# Fitting an antibody to a Dactylosporangium glyoxalase

The antibody Fv studied here covers a patch of a Dactylosporangium glyoxalase where a helix, exposed loops and neighboring strands present a mix of charged and hydrophobic side chains. All structures and binding changes come from computer prediction, and none is a laboratory measurement.

Target sequence: MTRTIAPSFEGVHHVAFTVRDLDKSIEWYRKVFQGDVVEGKLAHYGREWSGYAELVVEPRTGLTIGLHHNNANQGEEMDETRTGLDHISLKVDGRQGLQAWADWLDSLGIAHSGIQSMKEPFTFSTVVFRDIDNNQLEVIAVDV

Starting antibody: VH: QVQLQQPGAELVKPGASVKLSCKASGYISPFSFIHWVKQRPGHGLEWIGEINLESGKTNYNEKIQKKATLTADKSSSTAFMQLSSLTSEDSAVYYCARSISTAGFDVWGAGTTVTVSS VL: DILLTQSPAILSVSPGERVSFSCRASQSVDDKLHWYQQRTNGSPRLLIKYASMLVSGIPSRFSGSGSGTDFTLSINSVESEDIANYYCQQYYSGTVTFGSGTKLEIK

Here is the predicted structure of the unmutated complex.
């Protein structure tokens, strides 16, 4: 059977990180996103010996973040200069949404970039921050 | 975002059954549970049970399990509770509510008032 | 079964006062204890999840504390709109229990 168009999909189901301390990362993501923890651990399918994951769900959007304990992890921080994931970016509602995130991060004592505005390649503004493993997180508003 | 819609009232006779609906709109996580909560006039909140809309799996409060049967229609995002063998003790407001896993119930319906009278 | 005991049944305070609501579980529920407000003729509203996490849209005058078996909901400066019944709820290991509630009255 030959296809002429790519099969469909319905969006991003989840994003996952390997983390240094699973319990601390769960608590961090619960607090930052006011998230709900899914009961139960998920095995590393086909590699059950290597560790497991737990999920945090942001209840208003359904954004699902997987946090993986991996026995092979060497305990280093994320370094976006190495091949892999550079960051994730989350859309918010305009400059008001960006300011609300900056204020929220301030209230949690989490360092962030403040609102940074760009015009190229299109008009947008961002706030950037880091989790406890140095994974880069971004909120973005387009046309502002 | 997520909303739960319930009909406002049901008038039923003793011994009859009634089927209450709870229609979810907005984003529904596969980890979401729909809960049913009973509140008699002047009383507190009593948990009846839960159902996962995705899987249809249920869990009931043991004291009232024979009274209520929970079902779901995934295609319409609607949860149902059937109450059977109604008595005056079943006259109450019945709420539906949503949780993600074991978190709090962050979305509530307006409740359906069931009145059991002859 | 996990029982939740709320005390007192009625709290009567003046506007601007601090008030605390007590909830005691018959066995540990870790942090799986949530707090709700229900105004007359209204649906319950989630205030605090996981014992101490304030829900988005809830005024900062509300706070929660405790773990295990002893939990407290506090309002640091009561306002007239806070007149309601307050319920604690556990959701530990797939079972749910509500406390009997505490009614807040304003003098």
């Amino acid at each position: 059977m030959t296809r002429t168009i790519a099969p469909s999909f319905e969006g991003v189901h989840h994003v996952a990180f390997t983390v240094r301390d699973l319990d601390k990362s769960i608590e961090w993501y619960r607090k930052v996103f006011q998230g709900d923890v899914v009961e139960g651990k998920l095995a590393h399918y086909g590699r059950e010996w290597s560790g497991y994951a737990e999920l945090v769900v942001e209840p208003r959007t359904g954004l699902t973040i997987g946090l993986h304990h991996n026995n092979a992890n060497q305990g280093e921080e994320m370094d976006e200069t190495r091949t892999g994931l550079d960051h994730i970016s989350l859309k918010v509602d305009g400059r008001q949404g960006l300011q609300a995130w900056a204020d929220w991060l301030d209230s949690l004592g989490i360092a962030h970039s403040g609102i940074q505005s760009m015009k190229e390649p299109f008009t947008f503004s961002t706030v950037v921050f880091r989790d406890i493993d140095n994974n880069q997180l971004e909120v973005i508003a387009v046309d502002v | 975002q997520v909303q739960l819609q319930q009909p406002g009232a049901e008038l039923v006779k003793p011994g009859a059954s009634v089927k209450l609906s709870c229609k979810a709109s907005g984003y529904i996580s596969p980890f979401s549970f729909i809960h049913w909560v009973k509140q008699r006039p002047g009383h507190g909140l009593e948990w009846i049970g839960e159902i996962n809309l995705e899987s249809g799996k249920t869990n009931y409060n043991e004291k009232i399990q024979k009274k209520a049967t929970l079902t779901a229609d995934k295609s319409s995002s609607t949860a149902f509770m059937q109450l059977s063998s109604l008595t005056s003790e079943d006259s109450a407001v019945y709420y539906c509510a949503r949780s993600i896993s074991t978190a709090g119930f962050d979305v509530w319906g307006a409740g359906t008032t069931v009145t059991v009278s002859s | 079964d996990i029982l939740l005991t709320q005390s007192p049944a009625i709290l009567s305070v003046s506007p601007g006062e601090r008030v605390s609501f007590s909830c005691r579980a018959s066995q540990s529920v870790d942090d799986k204890l949530h707090w709700y407000q229900q105004r007359t003729n209204g649906s319950p509203r989630l205030l605090i999840k996981y014992a101490s996490m304030l829900v988005s849209g809830i005024p900062s005058r509300f706070s929660g504390s405790g773990s295990g078996t002893d939990f407290t909901l506090s309002i640091n400066s009561v306002e007239s709109e806070d007149i309601a019944n307050y319920y604690c709820q556990q959701y530990y290991s797939g079972t749910v229990t509500f406390g009997s509630g505490t009614k807040l009255e304003i003098k």

Numbering runs sequentially along each chain rather than following an antibody convention. Each mutant is built on and compared with the reference, the best design up to that point.

## 1. What follows from changing heavy-chain isoleucine 100 to valine and light-chain aspartate 31 to asparagine?

Ile100, in CDR-H3, rests against target Asp36, Val57 and Pro59, while Asp31, in CDR-L1, forms a salt bridge with target Arg30. Predicted affinity falls sharply, and no reliable pose emerges. Valine is shorter and asparagine uncharged, so lost packing or lost attraction could be responsible.

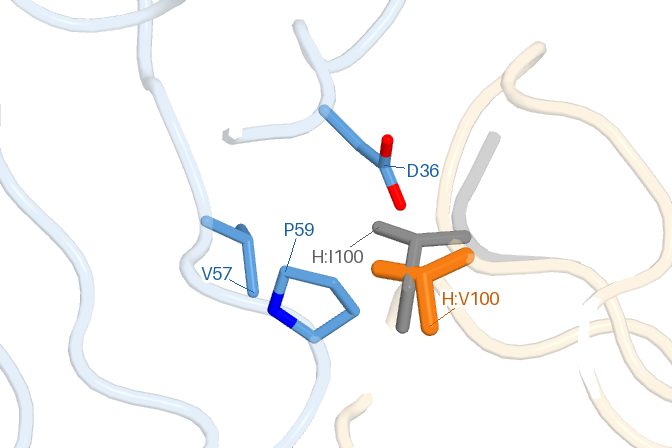
Heavy-chain isoleucine 100 to valine, overlaid on the reference pose near target Asp36, Val57 and Pro59, with the old side chain gray, the new one orange and target residues blue. Throughout, dashed lines are the polar contacts of just the one model drawn; the description keeps to bonds found in a majority of the models.

## 2. What about heavy-chain isoleucine 100 to leucine with heavy-chain serine 101 to leucine?

Next to Ile100 and its contacts, Ser101 lies against target Val38 and hydrogen-bonds to the Glu39 backbone. The pair is computed to be strongly unfavorable, leaving the antibody's placement uncertain. Leucine branches differently from isoleucine and lacks serine's hydroxyl, so either substitution may disturb a close fit.

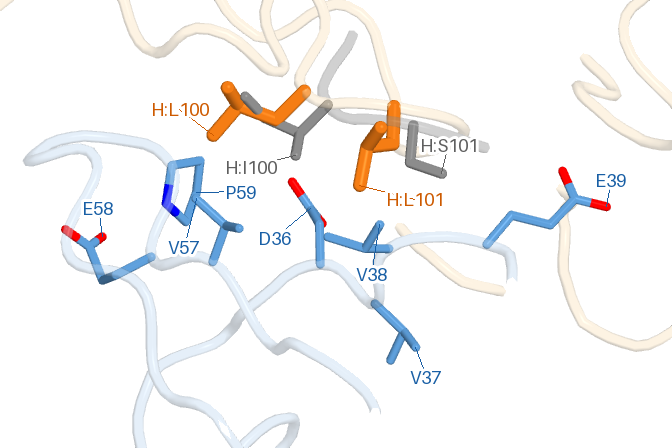
Heavy-chain isoleucine 100 to leucine and serine 101 to leucine, near target Asp36 through Glu39 and Val57 through Pro59.

## 3. How do heavy-chain serine 101 to threonine and light-chain valine 55 to arginine fare?

Ser101 meets target Val38 and Glu39, whereas Val55, in CDR-L2, only grazes target Gln34. Predicted binding is greatly reduced, with no dependable pose. Threonine keeps a hydroxyl, but its extra methyl may crowd the target loop, or the long, charged arginine may be the problem.

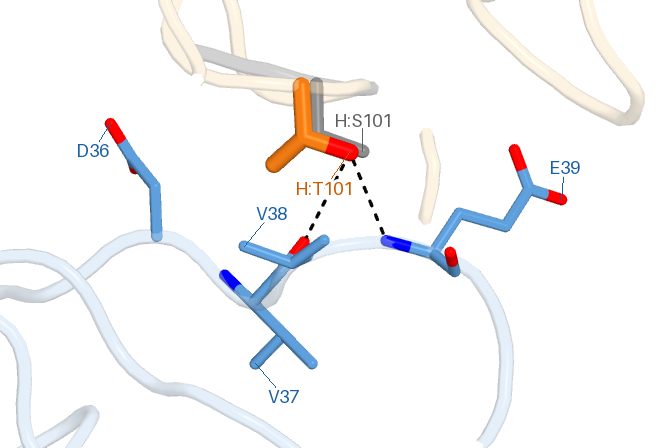
Heavy-chain serine 101 to threonine, beside target Asp36, Val37, Val38 and Glu39.

## 4. What happens with heavy-chain arginine 98 to asparagine and light-chain serine 56 to alanine?

Arg98, in CDR-H3, hydrogen-bonds to the backbone of target Pro59, and Ser56, in CDR-L2, to target Arg60. Predicted affinity falls, and the modelled complex is too uncertain to interpret. Asparagine probably cannot reach as far and alanine has no hydroxyl, so both links to this loop may be lost.

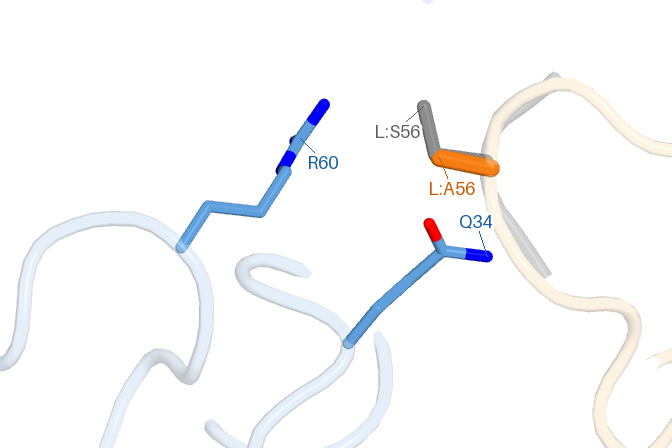
Light-chain serine 56 to alanine, near target Gln34 and Arg60.

## 5. And heavy-chain tyrosine 27 to leucine with light-chain serine 56 to phenylalanine?

Tyr27, in CDR-H1, leans on target Thr61 and Gly62, and Ser56 has its hydrogen bond to target Arg60. Predicted binding is improved, and this mutant becomes the reference. Leu27 makes no consistent target contact, while Phe56 lies against Arg60. Aromatic rings pair well with arginine, a plausible source of the gain, though the substitutions are not separated here.

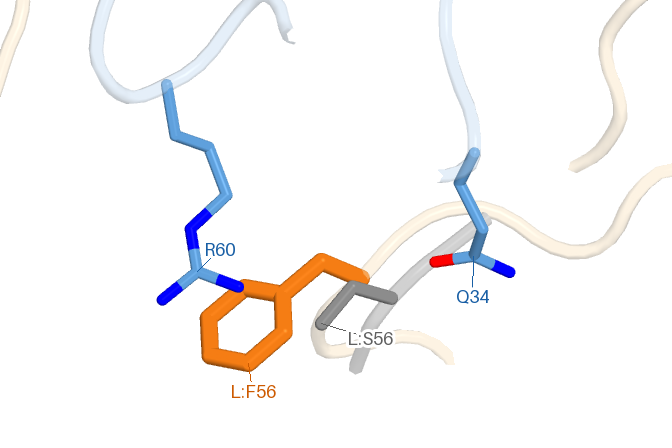
Light-chain serine 56 to phenylalanine, with target Gln34 and Arg60.

## 6. What comes of heavy-chain phenylalanine 31 to glutamine and heavy-chain serine 101 to arginine?

Phe31, in CDR-H1, covers target Val38, Leu55 and Val57, and Ser101 adjoins target Val38 and Glu39. Predicted affinity falls steeply, and no convincing arrangement is found. Polar glutamine probably suits that hydrophobic patch poorly, and arginine may be too bulky despite the acidic residues nearby.

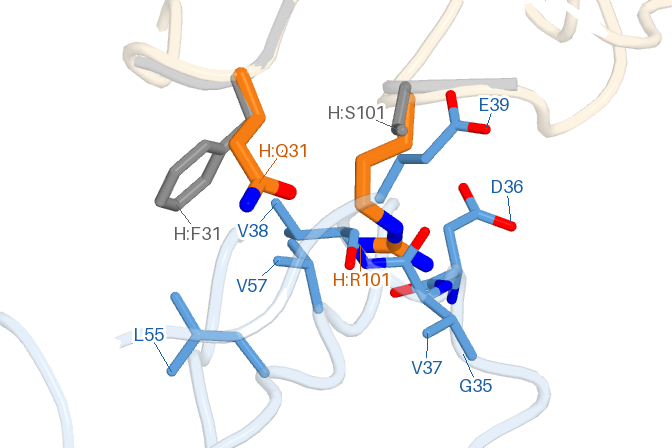
Heavy-chain phenylalanine 31 to glutamine and serine 101 to arginine, overlaid on the reference pose near target Val38, Glu39, Leu55 and Val57.

## 7. What is the effect of heavy-chain threonine 102 to leucine and light-chain lysine 49 to aspartate?

Thr102, in CDR-H3, brushes target Glu39. Lys49, a framework residue, forms a salt bridge with target Asp36 and a hydrogen bond to the Gln34 backbone. This combination is computed to be highly unfavorable and yields no trustworthy pose. Placing a negative charge opposite Asp36 is a likely cause, although the leucine may contribute.

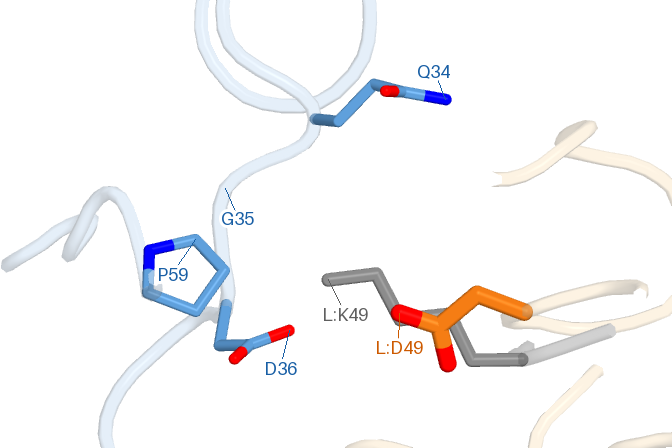
Light-chain lysine 49 to aspartate, near target Gln34, Gly35, Asp36 and Pro59.

## 8. How does the design respond to light-chain lysine 49 to asparagine and light-chain leucine 54 to glutamine?

Lys49 links to target Asp36 and Gln34, and Leu54, in CDR-L2, hydrogen-bonds to Gln34 through its own backbone. Predicted binding is reduced. Asn49 offers Asp36 only a neutral hydrogen bond, Gln54 scarcely reaches Gln34, and light-chain Tyr50 loses its bond to the target Val37 backbone. Target Glu39 gains a hydrogen bond from heavy-chain Thr102 and a salt bridge with light-chain Lys32, but these apparently do not compensate.

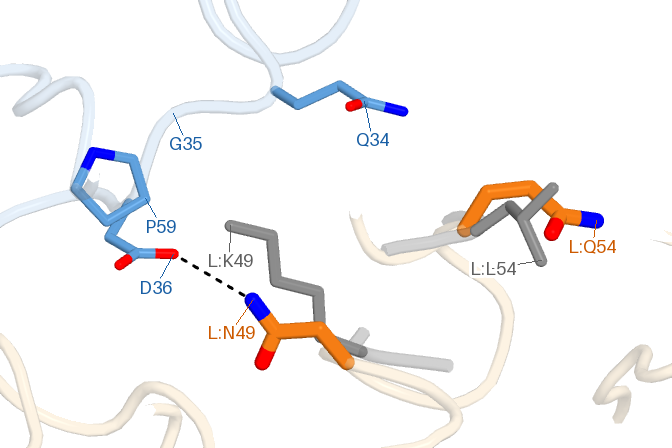
Light-chain lysine 49 to asparagine and leucine 54 to glutamine, beside target Gln34, Gly35, Asp36 and Pro59.

## 9. What if light-chain tyrosine 50 goes to tryptophan and light-chain phenylalanine 56 to serine?

Tyr50, in CDR-L2, contacts target Arg30 and Asp36 and hydrogen-bonds to the Val37 backbone, while Phe56 rests on target Arg60. With both replaced, predicted affinity falls. Trp50 stays against Arg30 but bonds to Asp36 instead of Val37, and Ser56 regains its original bond to Arg60. Losing either the backbone link or the ring at 56 could explain the decline.

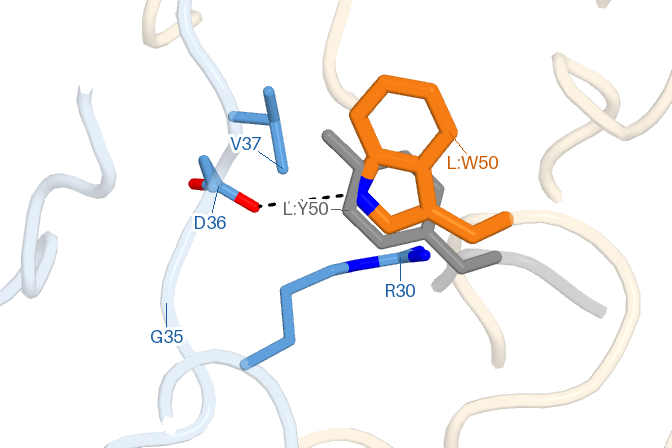
Light-chain tyrosine 50 to tryptophan, with target Arg30, Gly35, Asp36 and Val37.

## 10. What does heavy-chain alanine 103 to glycine do?

Ala103, in CDR-H3, sits against target Asp36. The substitution is computed to be favorable and enters the reference. Gly103 hardly touches Asp36, but heavy-chain Ser101 gains a hydrogen bond to the target Val37 backbone. Removing the methyl may give the loop room or flexibility to settle.

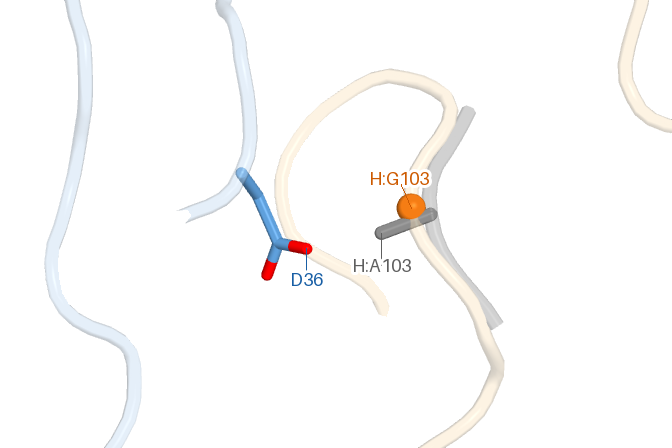
Heavy-chain alanine 103 to glycine, next to target Asp36.

## 11. Where do heavy-chain proline 30 to threonine and light-chain valine 55 to alanine lead?

Pro30, in CDR-H1, just reaches target His13, and Val55 now has no persistent target contact. Predicted affinity rises, and both substitutions are carried forward. Thr30 hydrogen-bonds to His13, which proline's side chain cannot do, while Ala55 stays clear of the target.

Heavy-chain Phe31 also reaches His13, and light-chain Phe56 adds target Gln34 and Pro59. Heavy-chain Ile28 leaves target Thr61 and Gly62, and Ser101 loses its recent bond to Val37. The gain may reflect this wider shift, to which either substitution could contribute.

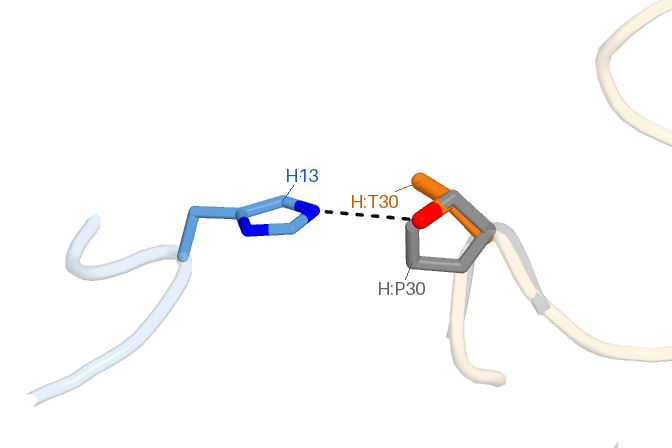
Heavy-chain proline 30 to threonine, beside target His13.

## 12. How does heavy-chain aspartate 106 to arginine compare?

Asp106, in CDR-H3, lies close to target Asp36, which shares its negative charge. Predicted binding is reduced by the swap. Arg106 hydrogen-bonds to the target Pro59 backbone and lies along Pro59 and Arg60, so the new contacts do not explain the result. Repulsion from Arg60, or loss of an aspartate that supports the antibody loop, may be involved.

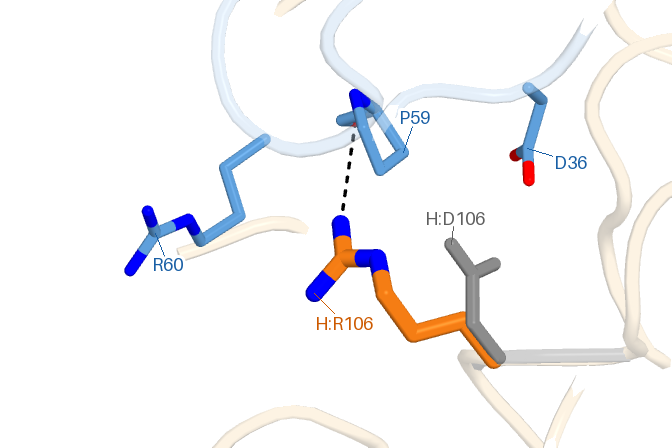
Heavy-chain aspartate 106 to arginine, near target Asp36, Pro59 and Arg60.

## 13. What about light-chain aspartate 31 to tyrosine alongside light-chain lysine 49 to histidine?

Asp31 pairs with target Arg30, and Lys49 with target Asp36 and the Gln34 backbone. Predicted affinity falls a long way, and the antibody cannot be placed with confidence. Tyrosine is neutral and histidine mostly so, suggesting that both salt bridges are forfeited.

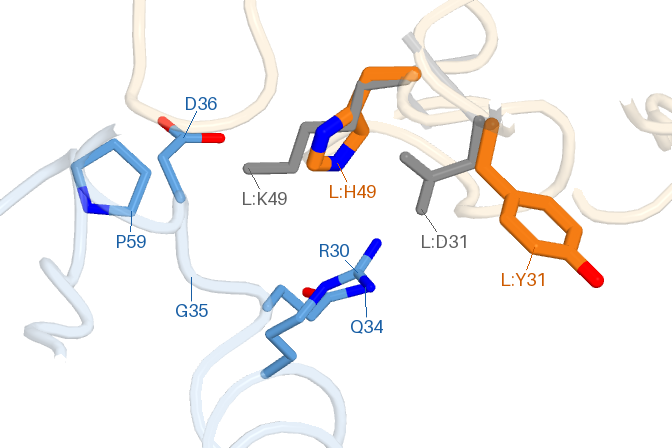
Light-chain aspartate 31 to tyrosine and lysine 49 to histidine, overlaid on the reference pose near target Arg30, Gln34 and Asp36.

## 14. What results from light-chain phenylalanine 56 to asparagine?

Phe56 now spans target Gln34, Pro59 and Arg60. This lone substitution is computed to be unfavorable. Asn56 retains only the Arg60 contact, which suggests that the ring's broad surface serves this site better than a small polar group.

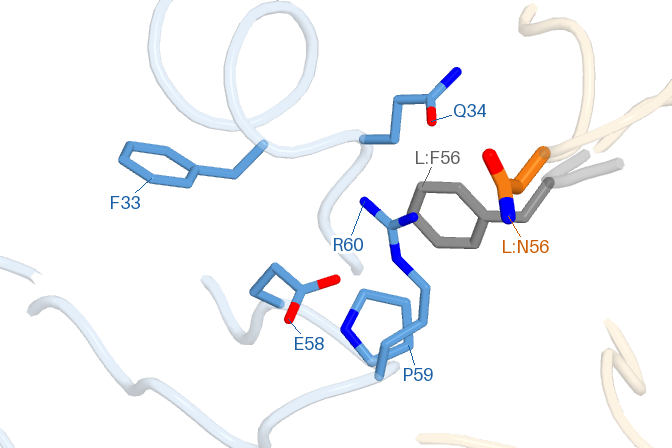
Light-chain phenylalanine 56 to asparagine, with target Gln34, Pro59 and Arg60.

## 15. How does heavy-chain arginine 98 to lysine behave?

Arg98 donates a hydrogen bond to the target Pro59 backbone. Predicted binding is essentially unchanged, and the reference keeps arginine. Lys98 makes the same bond, probably because it too is long and positive. Heavy-chain Thr102 and light-chain Lys32 gain polar links to target Glu39, without evident net benefit.

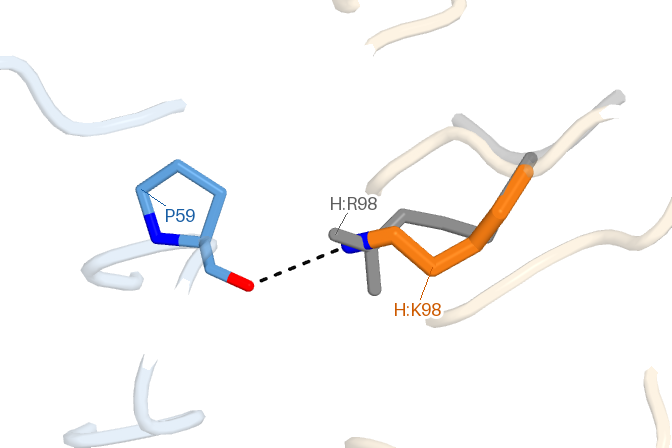
Heavy-chain arginine 98 to lysine, next to target Pro59.

## What does this target want from a binder?

The best design is mutant 11, with a confidently modelled interface and predicted binding greatly improved over the start. It carries heavy-chain tyrosine 27 to leucine, proline 30 to threonine and alanine 103 to glycine, plus light-chain valine 55 to alanine and serine 56 to phenylalanine.

Final antibody: VH: QVQLQQPGAELVKPGASVKLSCKASGLISTFSFIHWVKQRPGHGLEWIGEINLESGKTNYNEKIQKKATLTADKSSSTAFMQLSSLTSEDSAVYYCARSISTGGFDVWGAGTTVTVSS VL: DILLTQSPAILSVSPGERVSFSCRASQSVDDKLHWYQQRTNGSPRLLIKYASMLAFGIPSRFSGSGSGTDFTLSINSVESEDIANYYCQQYYSGTVTFGSGTKLEIK

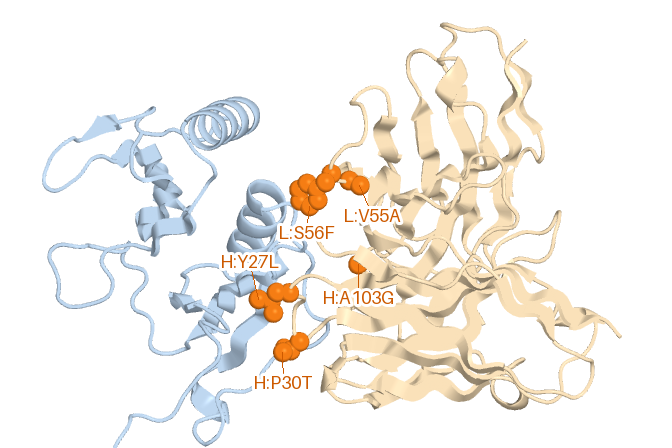
The final complex, with the target pale blue, the antibody pale orange and side chains that differ from the start as orange spheres.

On the light chain, the predictions favor complementary charges: Asp31 opposite target Arg30 and Lys49 opposite target Asp36. They also favor aromatic rings, with Tyr50 bonding to the target Val37 backbone and Phe56 covering target Gln34, Pro59 and Arg60.

On the heavy chain, they favor hydrophobic Phe31 over target Val38 and Leu55, and Ile100 against target Val57 and Pro59. Small residues suit positions 101 and 103, arginine or lysine at 98 reaches the target Pro59 backbone, and Thr30 supplies a hydrogen bond to target His13.

The predictions discourage neutralizing the salt bridges, enlarging heavy-chain Ser101, replacing light-chain Phe56 with a small polar residue, and putting arginine at heavy-chain 106. Only the preferences at heavy-chain 98, 103 and 106 and light-chain 56 have support from single substitutions, so the others are more tentative.